Our target is an SCP2 domain-containing protein from Bacillaceae: MAIEEKLKTLVTKMNEDSSGLNGLQATYSFDITDEDHLEWGVKVSPEQVELSESLLEDADCLLRMNASNFEKLLDGTLNATSAFMMGKIKAKGDLTYALKLQNVLNNYR

We start from this nanobody, with residues numbered sequentially along each chain: QVQLQESGGGLVQAGGSLRLSCAASGFTGPILMMGWYRQAPGKEREFVAAIDLVGSADYADSVKGRFTISRDNAKNTVYLQMNSLKPEDTAVYYCAALGERGGWNGLYWGQGTQVTVSS

The predicted pose of the binder on its target:
Amino acid sequence: MAIEEKLKTLVTKMNEDSSGLNGLQATYSFDITDEDHLEWGVKVSPEQVELSESLLEDADCLLRMNASNFEKLLDGTLNATSAFMMGKIKAKGDLTYALKLQNVLNNYR
Amino acid sequence: QVQLQESGGGLVQAGGSLRLSCAASGFTGPILMMGWYRQAPGKEREFVAAIDLVGSADYADSVKGRFTISRDNAKNTVYLQMNSLKPEDTAVYYCAALGERGGWNGLYWGQGTQVTVSS
């Protein structure tokens, strides 16, 4: 509930002012491993962000984490470097896009 | 293929310093992140420090202010400068690396180097 509202609010901000997306063109899938395996798809274009309530198969980057770490990611309180190295965020695919996403998220705090 | 080779471990008195190095070879693309973990006898392996390709670093609270991680991208080498060493820092230190593409955080690991801090 609170995480869904935070995500939707963030996506709304990105669509209201896409300059913070820094020209990112990528697809992401988020698999939240607790609370009944919440799944989100996020398609980022330079000028818009599209949110889906399911995984995007063949996404450029699949990210898996628990709800607490996802909330910290959205709030900007999760250090990406240590999170990846400690396995707090698990990722599959092109991992450079995971780093780019962190930079984009920082633009919308 | 992929190899991570640590060096620089040894015996040092409390308050002293050591510098660990880890040279990586066999990667087919850029190494996104390199880092250090440690494991003391009877304990779980724990995170010490990591640094990404552009130099952004993070540290475990227990070593912050005493340890500094750095990397030389031309040599694919990561360093850990350990100052103000304490007996509690005694452990086998492992180098770890994350490549550009992977499945579920496929970390590569070195064989480890022993650091012993005597009181």

Every structure and outcome here comes from computation, and none from measurement.

## Step 1: Leu32Tyr

We begin with Leu32Tyr in the binder's CDR1, where the leucine rests against target Leu95. Note that this replacement is expected to strengthen the complex greatly. The tyrosine keeps Leu95 and adds target Asp94 and Thr96, probably because its ring covers more surface. This variant becomes our template, the best design so far, on which we build.

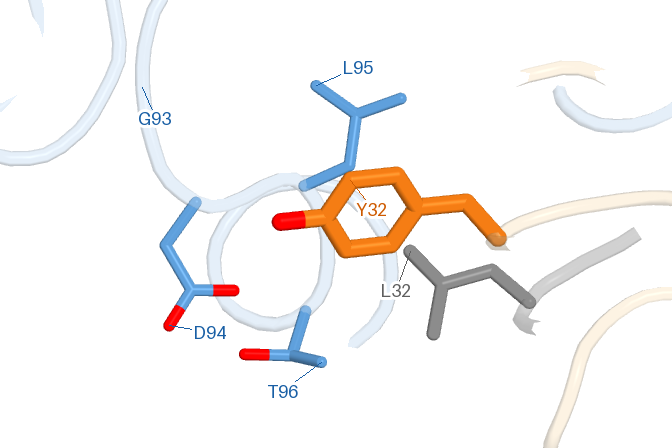
Leu32Tyr, with the old side chain gray, the new one orange, and target Gly93, Asp94, Leu95 and Thr96 blue. Dashes in these pictures mark polar contacts in a single prediction; the text follows the consensus of the predictions, so the two can differ.

## Step 2: Ala50Ser

Ala50Ser adds a hydroxyl to a CDR2 residue lying against target Met85. The model reports severely impaired binding. It finds no reliable pose, so we can only infer that a polar group is costly beside this greasy methionine.

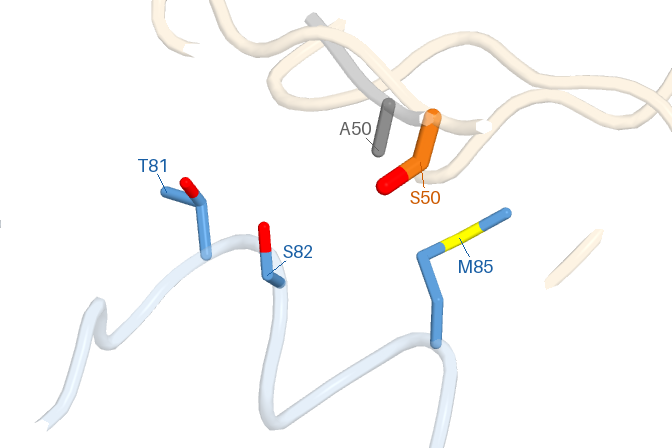
Ala50Ser beside target Thr81, Ser82 and Met85.

## Step 3: Trp104Glu

In CDR3, Trp104Glu replaces a ring spanning target Leu62, Arg64, Lys90, Ala91 and Lys92. By the model's reckoning, this variant is a weaker binder than the template. Glutamate makes no lasting contact, and binder Asn105 loses its hydrogen bonds to target Ala91. Despite its positive charges, this patch seems to prefer a broad ring to an acid.

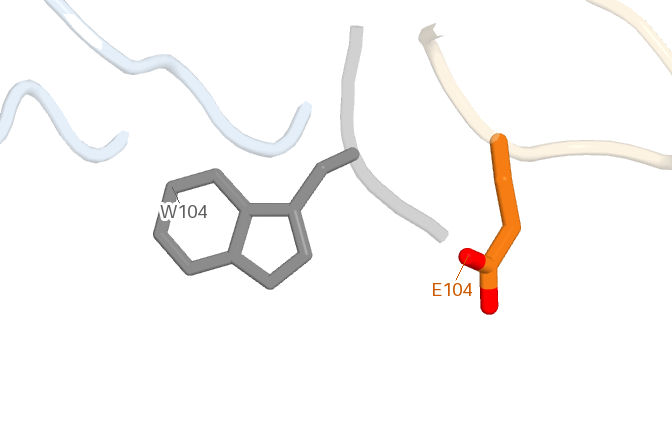
Trp104Glu, with the old binder laid onto the new pose.

## Step 4: Met33Tyr/Ile51Gln/Trp104Gln

Met33Tyr/Ile51Gln/Trp104Gln alters all three CDRs. The methionine contacts target Thr81, Phe84 and Met85, the isoleucine grazes Thr81, and the tryptophan covers the strand patch we just saw. Predicted engagement with the target fades sharply. No convincing complex emerges. Crowding at position 33 or losing the tryptophan could be responsible, but we can't separate the three changes.

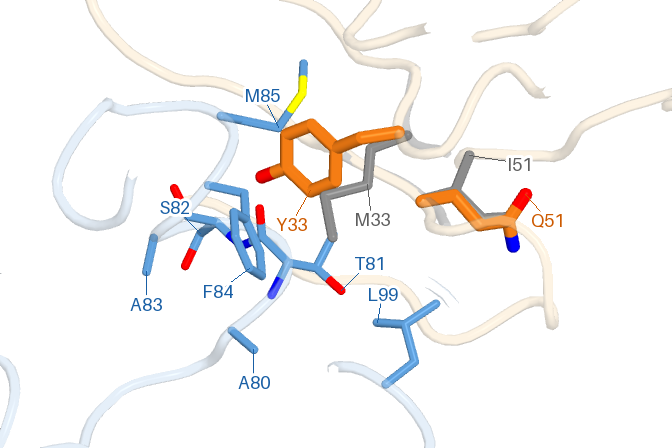
Met33Tyr and Ile51Gln, overlaid on the template's pose near target Thr81, Phe84 and Met85.

## Step 5: Asn105Leu

Binder Asn105, in CDR3, hydrogen-bonds to the backbone of target Ala91 and Gly93 and touches Leu95. Introduce Asn105Leu and what you get is a steep decline in predicted binding. The model cannot place this variant confidently. Leucine's side chain offers no hydrogen bonds, which plausibly matters along an exposed strand edge.

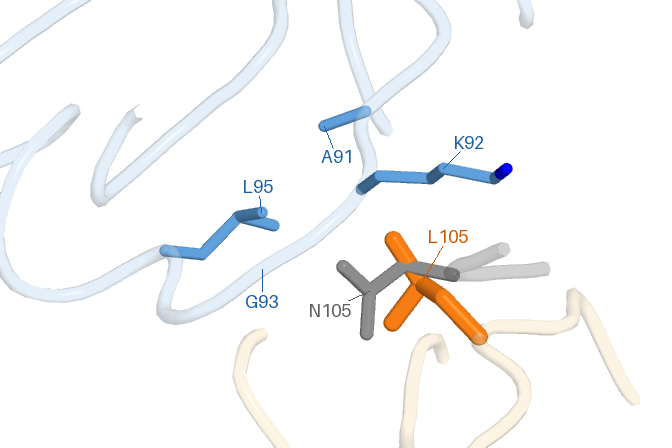
Asn105Leu, overlaid on the template's pose near target Ala91, Gly93 and Leu95.

## Step 6: Leu98Phe

Let's talk about Leu98Phe, at a CDR3 position touching target Phe84. It is predicted to hurt binding badly. We have no trustworthy pose to inspect, but the larger, rigid ring may not fit the leucine's space.

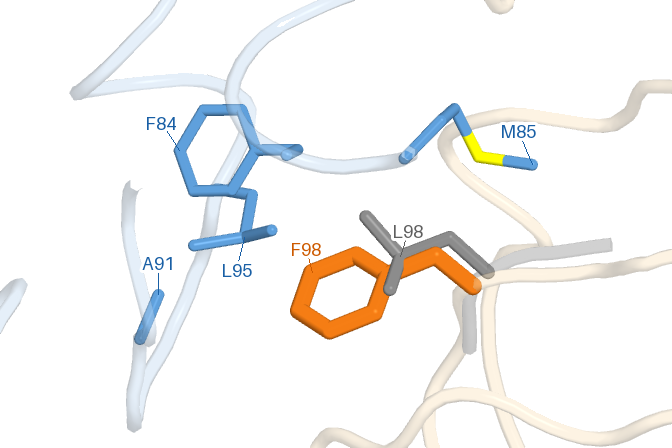
Leu98Phe among target Phe84, Met85, Ala91 and Leu95.

## Step 7: Leu107Ile

Leu107Ile reshapes a CDR3 side chain that leans on target Met85. Note that it is expected to weaken the complex. Isoleucine still reaches Met85, while binder Asp58 loses its packing against target Ser82 and new hydrogen bonds appear elsewhere. These mixed changes don't explain the result.

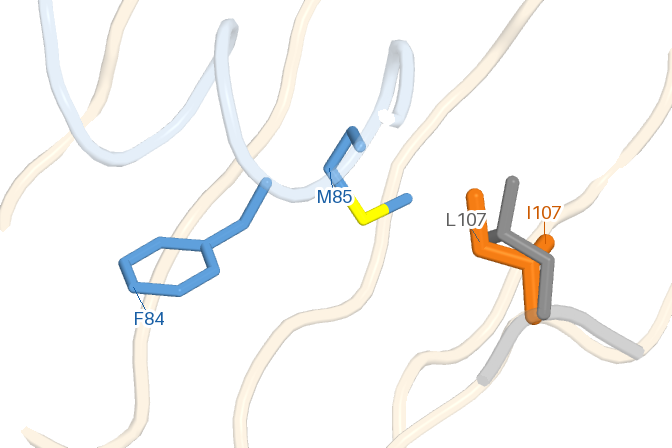
Leu107Ile beside target Phe84 and Met85.

## Step 8: Leu53Tyr

Leu53Tyr enlarges a CDR2 residue that only brushes target Thr96 and Leu99. The model's output is essentially unaltered binding, so we keep the leucine. Tyrosine does settle against both residues, but extra contact apparently need not bring a benefit.

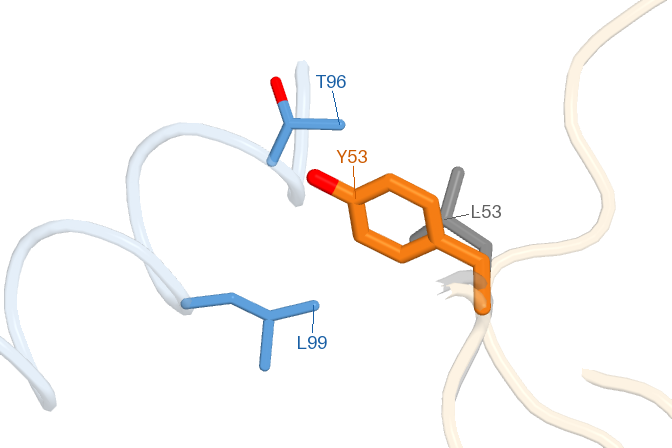
Leu53Tyr beside target Thr96 and Leu99.

## Step 9: Asp58Glu/Leu107Met

Now take Asp58Glu/Leu107Met. The CDR2 aspartate touches target Asn79 and hydrogen-bonds to Ser82, and the leucine meets target Met85. As the model reckons it, this is a far weaker binder than the template. Glutamate bonds to Asn79 and leaves Ser82, while methionine stays on Met85. In the binder's framework, Tyr37 loses its hydrogen bond to the target's Met85 backbone, and Phe47 loses target Ser82 and Met86. Either longer side chain might nudge the framework away.

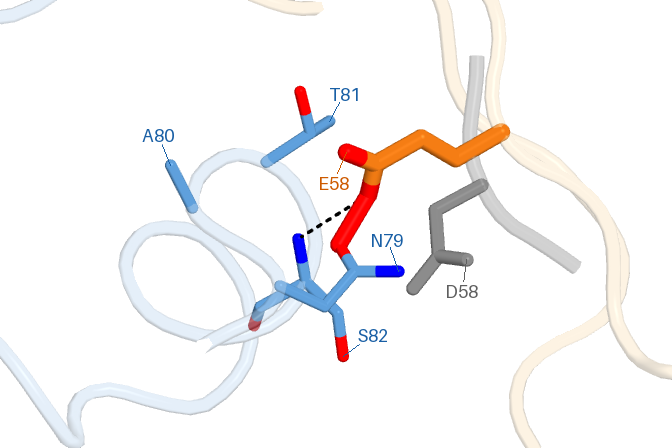
Asp58Glu near target Asn79, Thr81 and Ser82.

## Step 10: Asn105Glu

Asn105Glu returns us to the asparagine bonded to the backbone of target Ala91 and Gly93. In the model, engagement falls away steeply. Glutamate merely skims Ala91, and those bonds are gone. Polarity alone seems insufficient, with the extra length or the charge likely getting in the way.

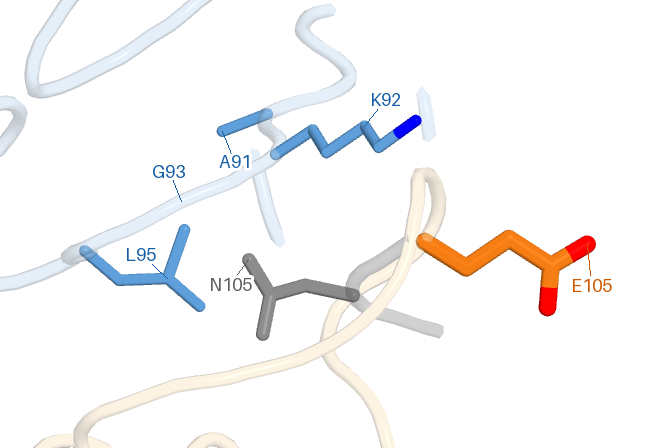
Asn105Glu near target Ala91, Lys92, Gly93 and Leu95.

## Step 11: Asp58His/Leu98Phe

Binder Asp58 sits against target Asn79 and Ser82, and binder Leu98 against target Phe84. Introduce Asp58His/Leu98Phe and you get a large drop in computed binding. There is no dependable pose. Leu98Phe did this by itself, so we learn little about the histidine.

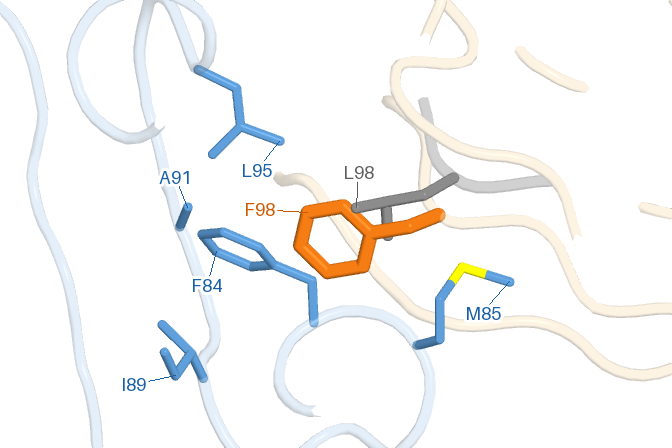
Leu98Phe near target Phe84, Met85, Ile89 and Leu95.

## Step 12: Met34Val/Gly35Ile/Trp104Met

Let's consider Met34Val/Gly35Ile/Trp104Met. The two CDR1 residues hardly reach target Met85, while the tryptophan lies across the target's strands. The combination greatly harms predicted binding and leaves the pose uncertain. Losing the ring is a plausible cause, given step 3, though the CDR1 replacements could also disturb the nanobody's own packing.

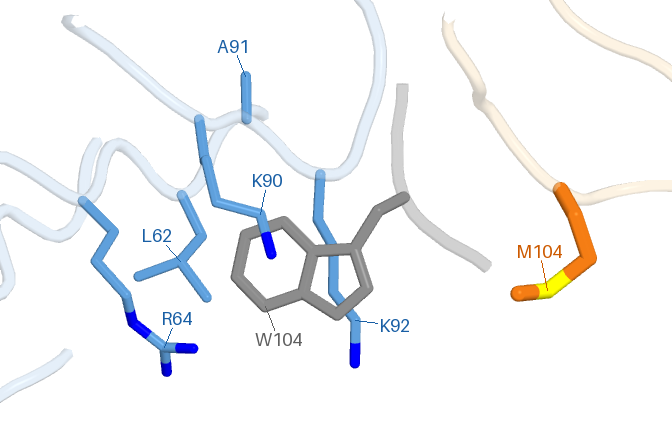
Trp104Met, overlaid on the template's pose near target Leu62, Arg64, Lys90, Ala91 and Lys92.

## Step 13: Met33Ile/Glu100Leu

Met33Ile/Glu100Leu replaces the methionine on target Thr81, Phe84 and Met85, plus a CDR3 glutamate with no stable contact in the template. Note that the pair is expected to strengthen the complex, and both replacements join the template. Isoleucine keeps the methionine's partners. Leucine nestles against target Leu95 and Thr96 and makes a backbone-to-backbone hydrogen bond with Leu95. A nonpolar residue probably suits that helix surface, though either replacement could supply the gain.

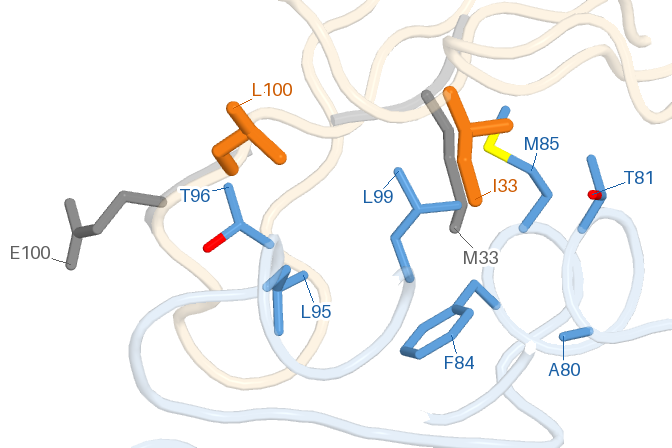
Met33Ile and Glu100Leu with target Thr81, Phe84, Met85, Leu95 and Thr96.

## Step 14: Asp52Asn/Leu53Ile/Asn105Ser

Next comes Asp52Asn/Leu53Ile/Asn105Ser. In CDR2, the aspartate hydrogen-bonds to target Thr81 and the leucine has no consistent partner. Binder Asn105 now bonds to the backbone of target Ile89 and Ala91 and touches Lys90. The model returns improved binding, and we carry all three forward.

The new Asn52 keeps the Thr81 bond and reaches target Leu99, while Ile53 makes only glancing contact. Binder Ser105 bonds to the target's Ala91 backbone and touches Phe84. A small, neutral, polar residue may fit that edge well, but its contribution isn't isolated.

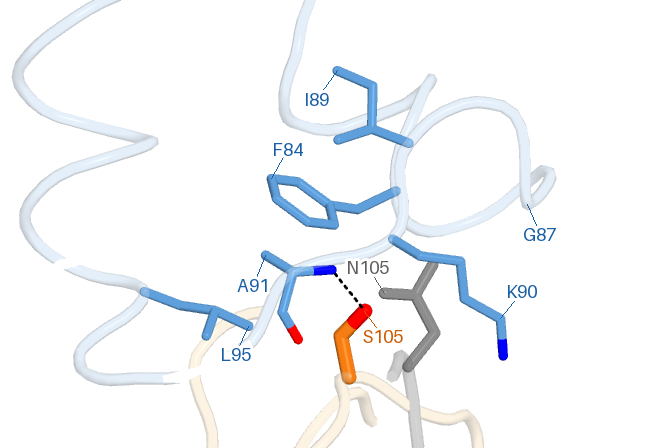
Asn105Ser near target Phe84, Ile89, Lys90 and Ala91.

## Step 15: Ser56Phe/Leu98Ile/Gly103Tyr

In Ser56Phe/Leu98Ile/Gly103Tyr, the old CDR2 serine grazes target Thr81, the leucine contacts Phe84, and the CDR3 glycine skims target Ala91 through Gly93. The model judges this variant a weaker binder than the template. Phenylalanine scarcely engages, isoleucine adds target Met85, and tyrosine meets target Lys92. Binder Asn52 loses target Leu99, but the contacts offer no clear explanation.

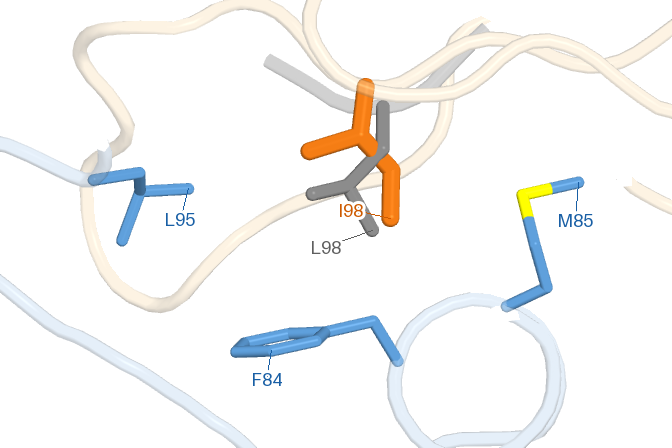
Leu98Ile among target Phe84, Met85 and Leu95.

## Step 16: Val54Phe

Val54Phe changes a CDR2 valine that has no persistent contact with the target. Engagement likely intensifies, according to the model, and this becomes the template. The ring lies against target Thr96, Leu99 and Lys100, probably burying helix surface that valine is too short to reach.

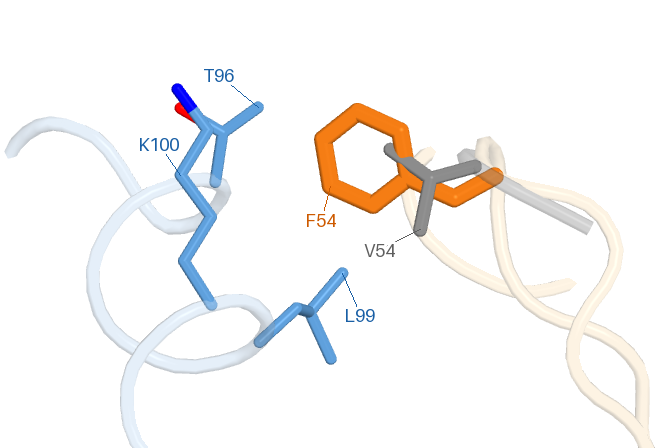
Val54Phe beside target Thr96, Leu99 and Lys100.

## Step 17: Tyr32Ser/Asn52Ile/Trp104Asp

Binder Tyr32 now touches target Leu95 and Thr96, binder Asn52 bonds to target Thr81, and binder Trp104 still covers the strands. Introduce Tyr32Ser/Asn52Ile/Trp104Asp and you get a major decline in predicted binding. No credible pose remains, perhaps because two rings and a hydrogen-bonding side chain disappear together.

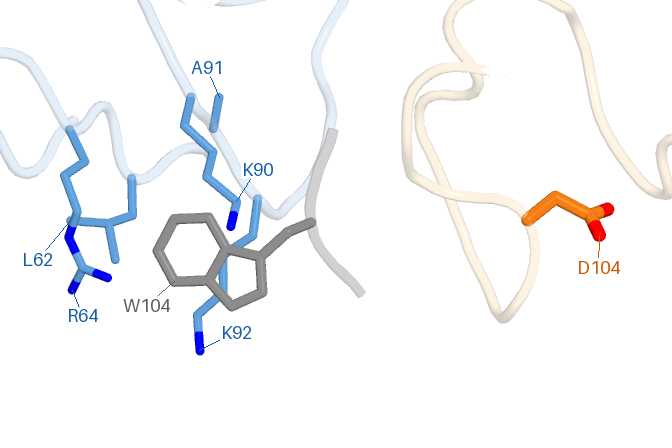
Trp104Asp, overlaid on the template's pose near target Leu62, Arg64, Lys90 and Lys92.

## Step 18: Gly35Glu/Ser56Leu/Ser105Asp

Let's turn to Gly35Glu/Ser56Leu/Ser105Asp. The first two positions lightly touch target Met85 and Thr81, respectively, and the third contacts Phe84 and bonds to Ala91. The set hurts modelled binding severely. Aspartate keeps the Ala91 bonds and forms a salt bridge with target Lys90, while leucine finds no steady partner. Glutamate presses against Met85, binder Ile33 loses target Phe84 and Met85, and binder Tyr37 loses its hydrogen bond. A charge in that nonpolar cluster may cost more than the salt bridge returns.

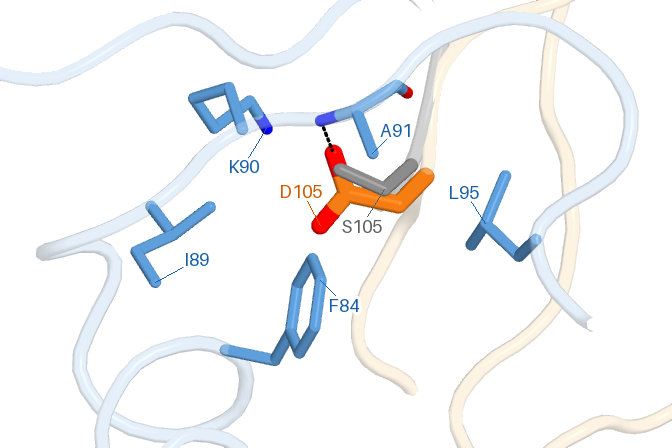
Ser105Asp near target Phe84, Lys90 and Ala91.

## Step 19: Tyr32Ile

Tyr32Ile replaces the ring lying on target Leu95 and Thr96. Note that this is expected to weaken the complex. Isoleucine keeps Leu95 and trades Thr96 for target Leu99, while binder Phe54 loses target Thr96 and Lys100. The tyrosine may therefore also help seat CDR2.

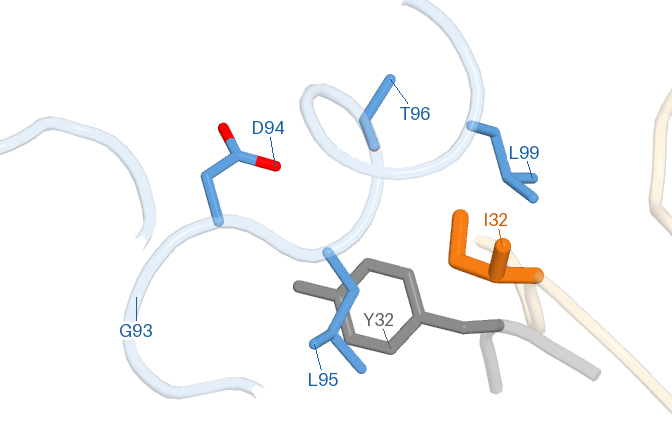
Tyr32Ile near target Leu95, Thr96 and Leu99.

## What the predictions favor

The best design carries Leu32Tyr/Met33Ile/Asp52Asn/Leu53Ile/Val54Phe/Glu100Leu/Asn105Ser. Its interface is modelled with confidence, and it is predicted to bind far better than the starting nanobody.

Here is its sequence: QVQLQESGGGLVQAGGSLRLSCAASGFTGPIYIMGWYRQAPGKEREFVAAINIFGSADYADSVKGRFTISRDNAKNTVYLQMNSLKPEDTAVYYCAALGLRGGWSGLYWGQGTQVTVSS

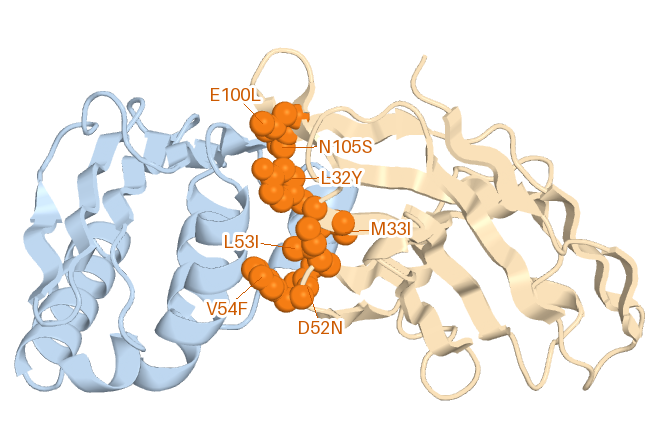
The whole complex, with the target pale blue, the binder pale orange, and side chains changed from the start as orange spheres.

So what does this target want? Around its Phe84 and Met85, the predictions favor a snug, largely nonpolar cradle of binder Ile33, Tyr37, Phe47, Ala50, Leu98 and Leu107. Along the target helix from Leu95 to Lys100, they favor aromatic rings at binder positions 32 and 54, with Leu100 of the binder alongside. On the target's strands, they favor tryptophan at binder position 104 and a short, neutral hydrogen-bonding residue at 105. Binder Asn52 and Asp58 supply polar links to target Thr81 and Ser82. The support for binder Ile33, Asn52, Ile53, Leu100 and Ser105 comes only from combined replacements.

The predictions argue against putting polarity or charge into the Met85 cradle, enlarging or reshaping its leucines, giving up the binder's rings at 32 and 104, and placing leucine or glutamate at 105.